Side-chain choices for a nanobody against a glyoxalase-family enzyme

How can a binder cover a patch of β-sheet where greasy side chains lie among acids and hydrogen-bonding groups? Burying the first is usually rewarded, while burying the others costs them their water. That is the problem posed by this site on a catechol 2,3-dioxygenase-like lactoylglutathione lyase family enzyme. Every structure and outcome here is computed, and none comes from a binding measurement.

Target sequence: MDWKLEVVIVPVSDVDRAKAFYADTLGFTVDTDHSAGDSFRVVQVTPPGSACSIVFGHGMGLSHTPGSLKGCQLVVSDIQAAHAHLEANGVANSGPQHFENGTMTPGPDPQDQDYGSFIFFDDPDGNTWAIQQVKRSAR

Starting nanobody: QLQLVESGGGLVQAGGSLRLSCTASGSTYGMGWFRQGPGKEREFVAYILVRDGKTYYADSVKGRFTISRDNAKNTLYLQMNSLKSEDTAVYYCAANSSGKSGKEVWGKGTRVTVSS

Predicted structure:
């Protein structure tokens, strides 16, 4: 079975604010932004290099509570570059973290292992994200 | 120069069915159906994201209407079942002609009248 996760719904309370955050602040690609009057809006954005997109909007017949999406994860090849990007764009974040003896500890993974370094941040509605470092074939 | 042409509207009795079609003359990134009843603002009916085929419906039509798309024919459909007098409206096809900086394009509409 070759399953693919294609779309994740991100519940938000303010579509313009969410679009600015994901597209302008994080740099996700806008695939679709379509509205009809005040009653309908759909925005689809994709993290660069990802086949999976996220969708948010209003009037779409969805009833999710804004901010209720918890624990989505992104991977990057360079956690320090990701941290610098978040800092440069004013995104409140945890800074790099790693597990040490079962406890989250400040700083990147001392062994620099794949999946060893984390950064956590929230979107403006409180949906939660984690970034992990994975050094892939680009080396 | 994207153009959208709707068809399939008409007069139907309450409880009946109609299928609307909308053919696009070029590439689209998201397509949907909207409607405008007498004296009302245009409202959302159903939408399909072209990239992944995900569909969305207004609460008033869930379970009765089905949106679908034939990618090969570049044609959007709306199957309308269990029609009610409240569904009387001009139905418009809409699409984004460009994904990233998208300009919405509207068809001229097709009229649906549901009589009791």

Residues are numbered sequentially along each chain, with no antibody scheme. Each trial makes one substitution in the working design, the best so far, and is compared with it.

Trial 1. Q: What does D52S do in the binder's CDR2 loop? A: It is predicted to impair binding. Asp52 rests against target Val7 and hydrogen-bonds to target Gln44. The serine variant has no reliable pose, so its contacts cannot be read, and Asp52 stays.

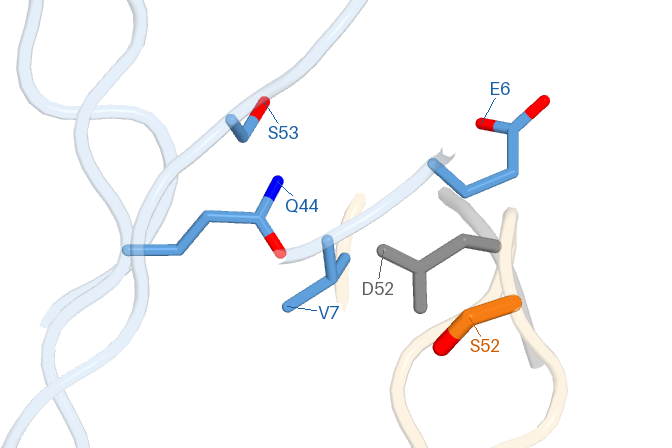
D52S near target Glu6, Val7, Gln44 and Ser53, with the old side chain gray, the new one orange and target residues blue. Throughout, dashed lines are the polar contacts of just the one model drawn; the text follows the consensus of the predictions, so the two can differ.

Trial 2. Q: How does N96V, near the start of CDR3, fare? A: It is computed to be unfavorable. Binder Asn96 lies against target His34, but with nonpolar, branched valine this nanobody cannot be placed with confidence. The cause is unclear, and the substitution is dropped.

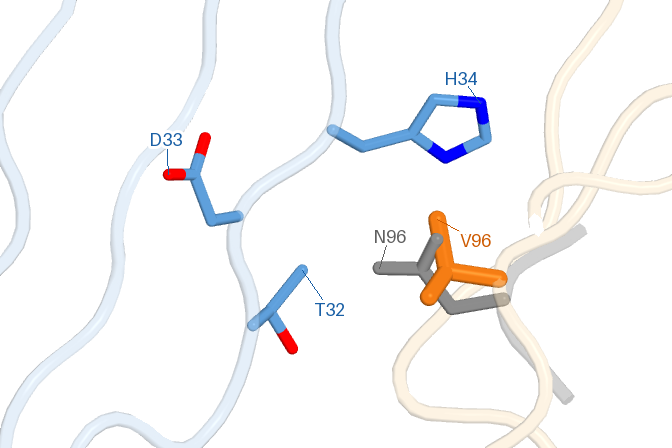
N96V, laid onto the earlier design's pose, with target Thr32, Asp33 and His34.

Trial 3. Q: What about N96Q, which lengthens the amide side chain by one carbon? A: It is predicted to improve binding greatly and enters the working design. Gln96 still touches target His34, but the pose shifts. Binder Tyr29 and Lys54 gain hydrogen bonds to the backbone of target Asp31 and Glu6, respectively. Meanwhile, binder Arg51 loses its salt bridge to target Asp31 and its contacts with target Thr46, and binder Asp52 nears the like-charged Asp31. The benefit may come from the new seating as a whole.

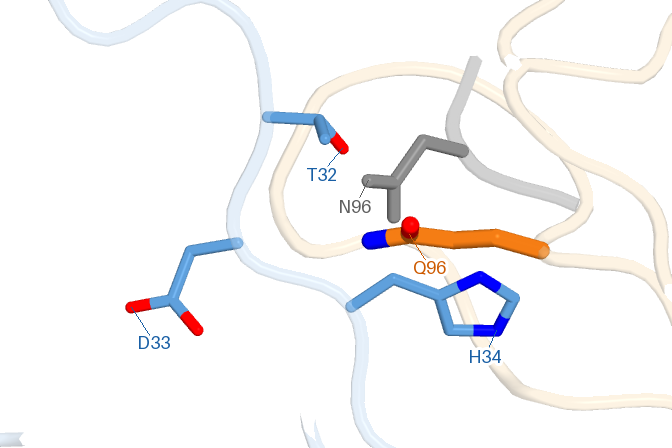
N96Q with target Thr32, Asp33 and His34.

Trial 4. Q: What follows when Y29S trades a CDR1 ring for a small side chain? A: The change is predicted to be beneficial and is kept. Tyr29 leaned on target Thr32 and bonded to the backbone of target Asp31, whereas Ser29 bonds to Thr32 through its own backbone. Binder Leu49 now reaches target Val42 and Gln44, binder Arg51 meets Asp31, and binder Asp52 no longer crowds that acid. Removing the ring may let CDR2 settle better, although binder Lys54 gives up hydrogen bonds to the target backbone.

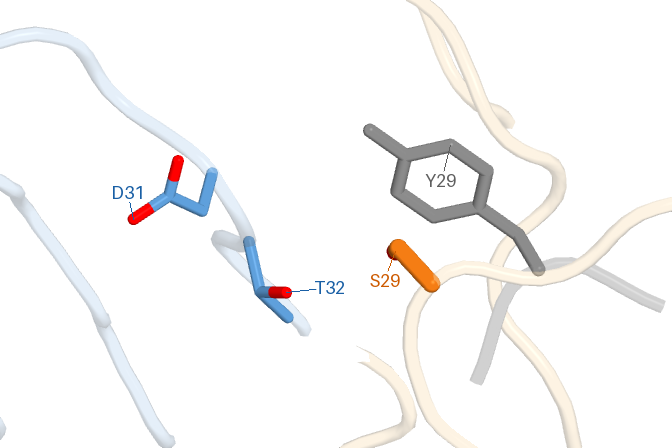
Y29S beside target Asp31 and Thr32.

Trial 5. Q: What is the effect of E104T, at the far end of CDR3? A: It is computed to be strongly unfavorable, so Glu104 remains. Both side chains touch and hydrogen-bond to target His34, and threonine adds a bond to the backbone of target Ser35. These contacts do not explain the loss; glutamate's charge or reach may matter.

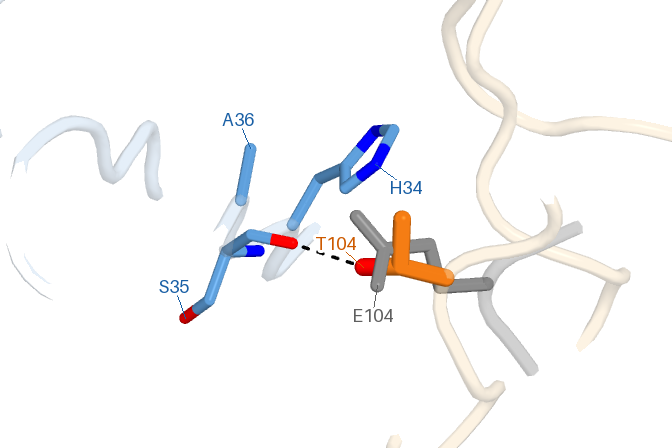
E104T with target His34, Ser35 and Ala36.

Trial 6. Q: How does an amide compare with a hydroxyl in S29N? A: The substitution is predicted to be neutral, and Ser29 stays. Asn29 keeps the backbone hydrogen bond to target Thr32 and adds packing there, while binder Glu104 loses its bond to target His34. The two changes may cancel.

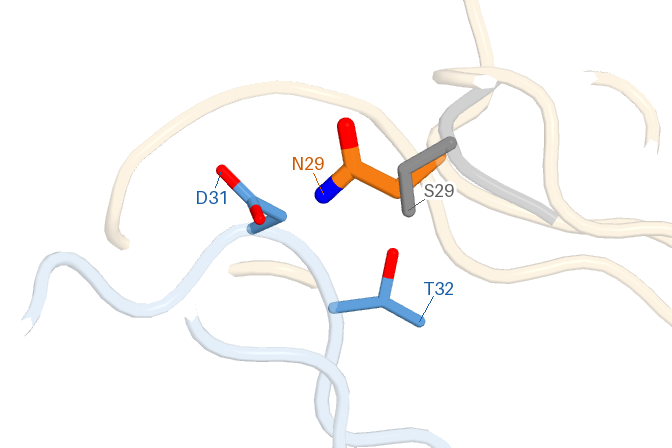
S29N beside target Asp31 and Thr32.

Trial 7. Q: What happens with Y47H, in the framework just before CDR2? A: It is predicted to impair binding severely and is discarded. Tyr47 hydrogen-bonds to target His34 and nestles against His34, Phe40 and Val42. The histidine variant yields no dependable pose, perhaps because a smaller, more polar ring cannot span that patch.

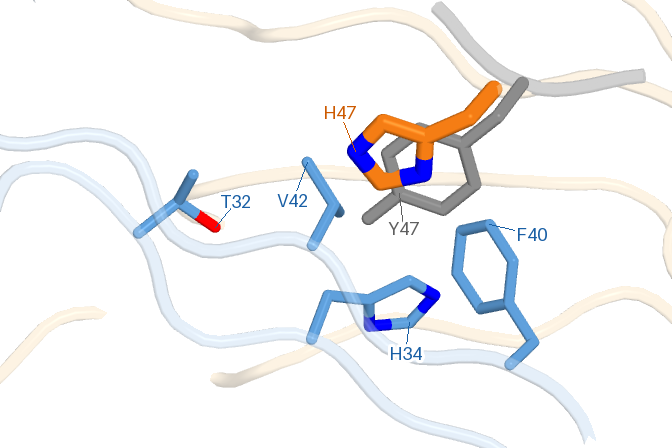
Y47H with target Thr32, His34, Phe40 and Val42.

Trial 8. Q: How does D52S behave with Ser29 and Gln96 in the binder? A: Here it is predicted to be strongly deleterious and is not kept. Serine retains the hydrogen bond to target Gln44 but loses touch with target Val7. Next door, binder Arg51 leaves Gln44 and bonds to target Ser53, suggesting a local rearrangement.

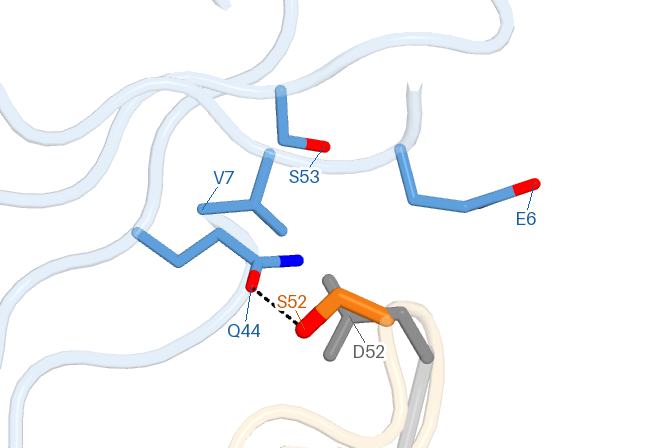
D52S with target Glu6, Val7, Gln44 and Ser53.

Trial 9. Q: And D52T, which offers a methyl group as well as a hydroxyl? A: It is computed to be highly unfavorable and is set aside. Thr52 keeps both the contact with target Val7 and the bond to target Gln44, so preserving these is not enough. Binder Arg51 again bonds to target Ser53, losing its packing against target Asp31 and Gln44.

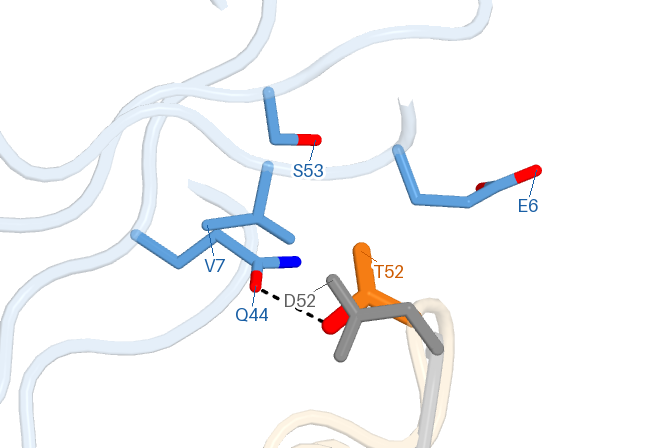
D52T with target Glu6, Val7, Gln44 and Ser53.

Trial 10. Q: What if D52N keeps the shape and removes the charge? A: This is predicted to impair binding, though less severely, and Asp52 is retained. Asn52 makes the same contacts with target Val7 and Gln44, yet binder Arg51 still trades Gln44 for target Ser53. In this working design, aspartate's charge may help position the arginine.

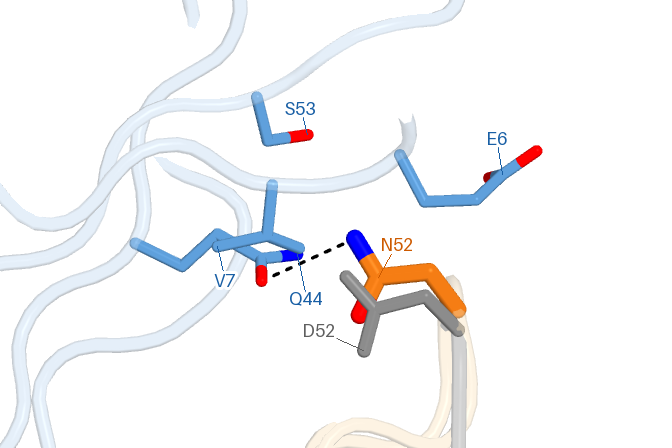
D52N with target Glu6, Val7, Gln44 and Ser53.

Trial 11. Q: How does CDR1 respond to G30P? A: Proline is predicted to be highly deleterious, so glycine stays. Gly30 only grazes target His34, and Pro30 makes no lasting contact. Elsewhere, binder Leu49 loses target Val42 and Gln44, and binder Glu104 loses its bond to His34. Proline's restricted backbone probably disturbs how the neighboring loops sit.

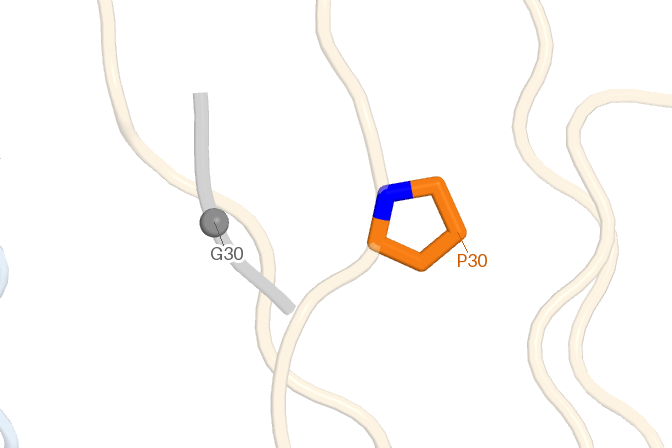
G30P, with the old binder laid onto the new pose.

Trial 12. Q: What comes of reversing a charge with E104R? A: The reversal is computed to be very unfavorable and is rejected. Glu104 touches and hydrogen-bonds to target His34, while the arginine variant has no trustworthy pose. Together with the threonine result, this suggests a preference for an acid here.

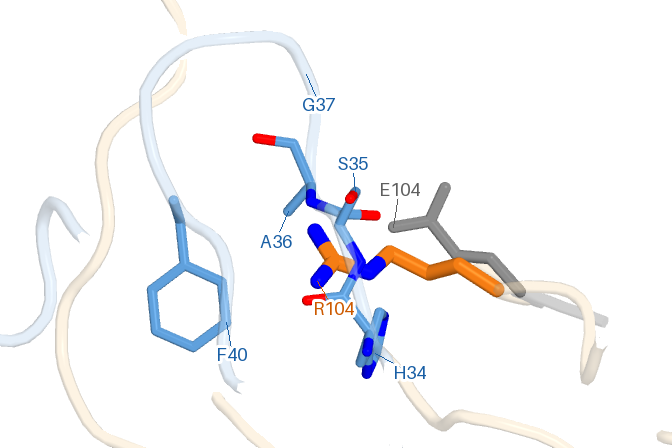
E104R, laid onto the earlier design's pose, with target His34, Ser35, Ala36, Gly37 and Phe40.

Trial 13. Q: What does Q96V do in the present working design? A: It is predicted to improve binding and is carried forward. Val96 keeps the contact with target His34 but gives up glutamine's packing on target Asp33 and its bond to that residue's backbone. The contacts alone do not explain the gain. Since valine was unfavorable in trial 2, when the binder still had Tyr29, its value appears to depend on position 29.

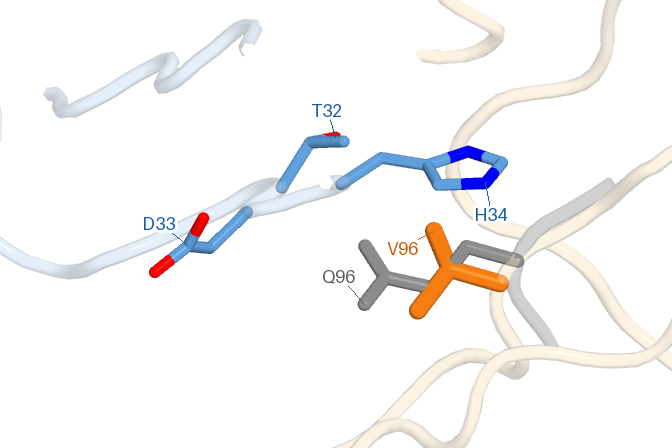
Q96V with target Thr32, Asp33 and His34.

Trial 14. Q: How does one more carbon, in V96L, affect the result? A: Leucine is predicted to impair binding sharply, and Val96 stays. Where valine touches only target His34, leucine also reaches target Thr32 and Asp33. It may cover polar groups without offering the hydrogen bond that glutamine supplied.

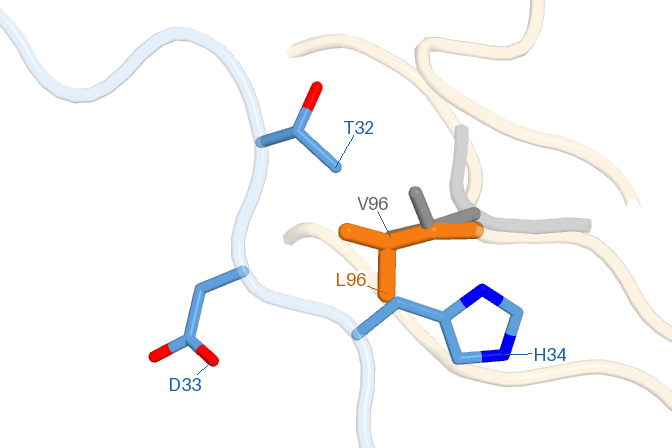
V96L with target Thr32, Asp33 and His34.

Trial 15. Q: What does D52S do alongside binder Val96? A: It is computed to be strongly unfavorable and is dropped. Aspartate and serine both hydrogen-bond to target Gln44, so the cost may be indirect: binder Arg51 gains its bond to target Ser53 and comes away from target Gln44 and Thr46.

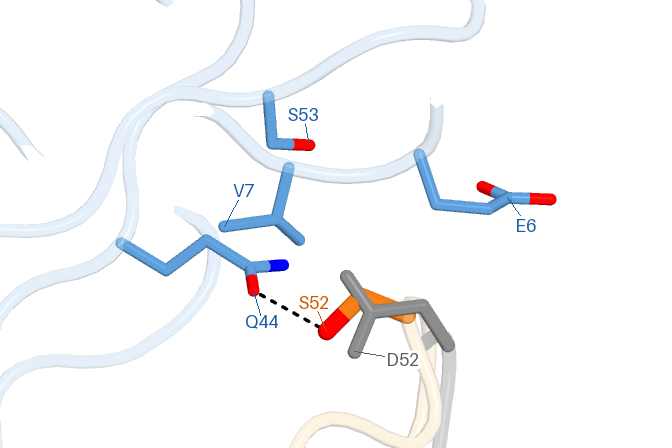
D52S near target Glu6, Val7, Gln44 and Ser53.

Trial 16. Q: What about Y56M, on the strand leaving CDR2? A: Methionine is predicted to be beneficial and joins the working design. Tyr56 lay against target Ile9, Met60 and Leu62, whereas Met56 contacts target Val42 and Met60. A flexible nonpolar chain may fit this hydrophobic patch more comfortably than a rigid phenol.

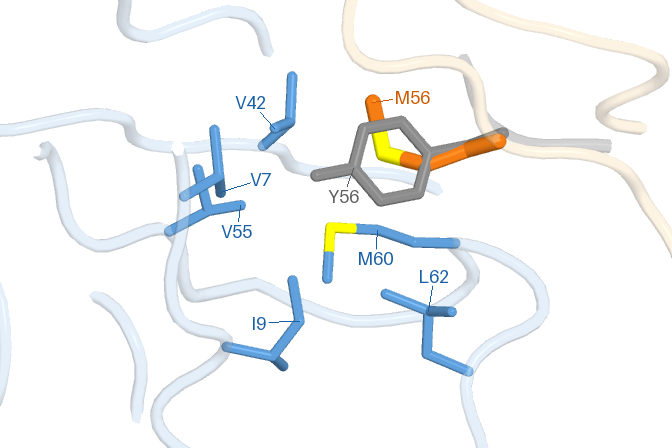
Y56M with target Val7, Ile9, Val42, Val55, Met60 and Leu62.

Trial 17. Q: And D52S alongside binder Met56? A: It is predicted to be neutral, leaving the working design unchanged. Asp52 here touches target Val7 and bonds to target Gln44 and Ser53, but also sits near the negative charge of target Glu6. Serine keeps only the Gln44 bond, binder Arg51 again trades Gln44 for Ser53, and binder Ser29 loses a bond to target Thr32. Relief of the repulsion may offset these losses.

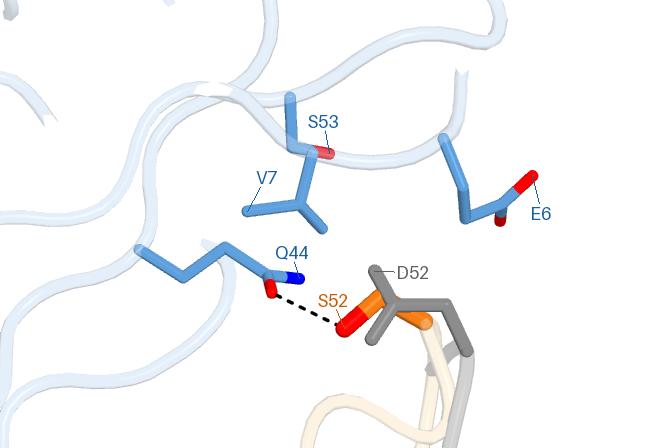
D52S beside target Glu6, Val7, Gln44 and Ser53.

The best design overall carries Y29S/Y56M/N96V. It is predicted to bind far better than the start, and its interface is modelled with confidence.

Final sequence: QLQLVESGGGLVQAGGSLRLSCTASGSTSGMGWFRQGPGKEREFVAYILVRDGKTMYADSVKGRFTISRDNAKNTLYLQMNSLKSEDTAVYYCAAVSSGKSGKEVWGKGTRVTVSS

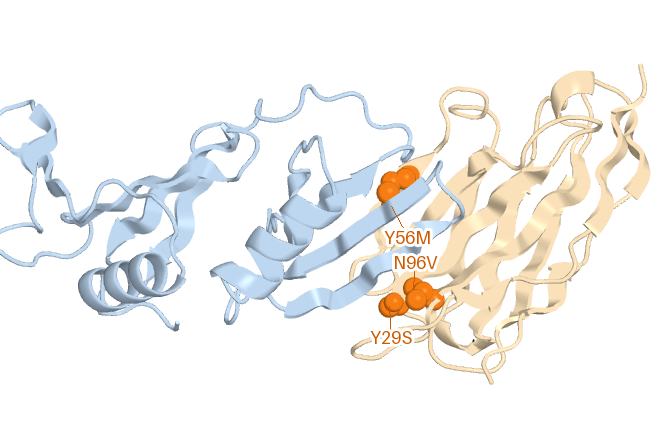
The whole final complex, with the target pale blue, the binder pale orange and side chains that differ from the start as orange spheres.

What, then, does this target want? The predictions favor surrounding target His34 with binder Tyr47, Glu104 and a compact Val96, the last paired with a small Ser29 that bonds to target Thr32. They favor nonpolar cover for target Phe40, Val42 and Met60, supplied by binder Tyr47 and Met56 along with the untested Phe34, Phe44 and Leu49. At the polar edge, binder Arg51, also untested, forms a salt bridge with target Asp31. Aspartate is the safest choice at binder position 52, facing target Gln44, though serine matches it once Met56 is present.

In the binder, the predictions argue against proline at 30, histidine at 47, threonine or asparagine at 52, leucine at 96, and threonine or arginine at 104. They also favor judging each side chain in its current surroundings, since extra contacts need not help and the same residue can fare differently after another position changes.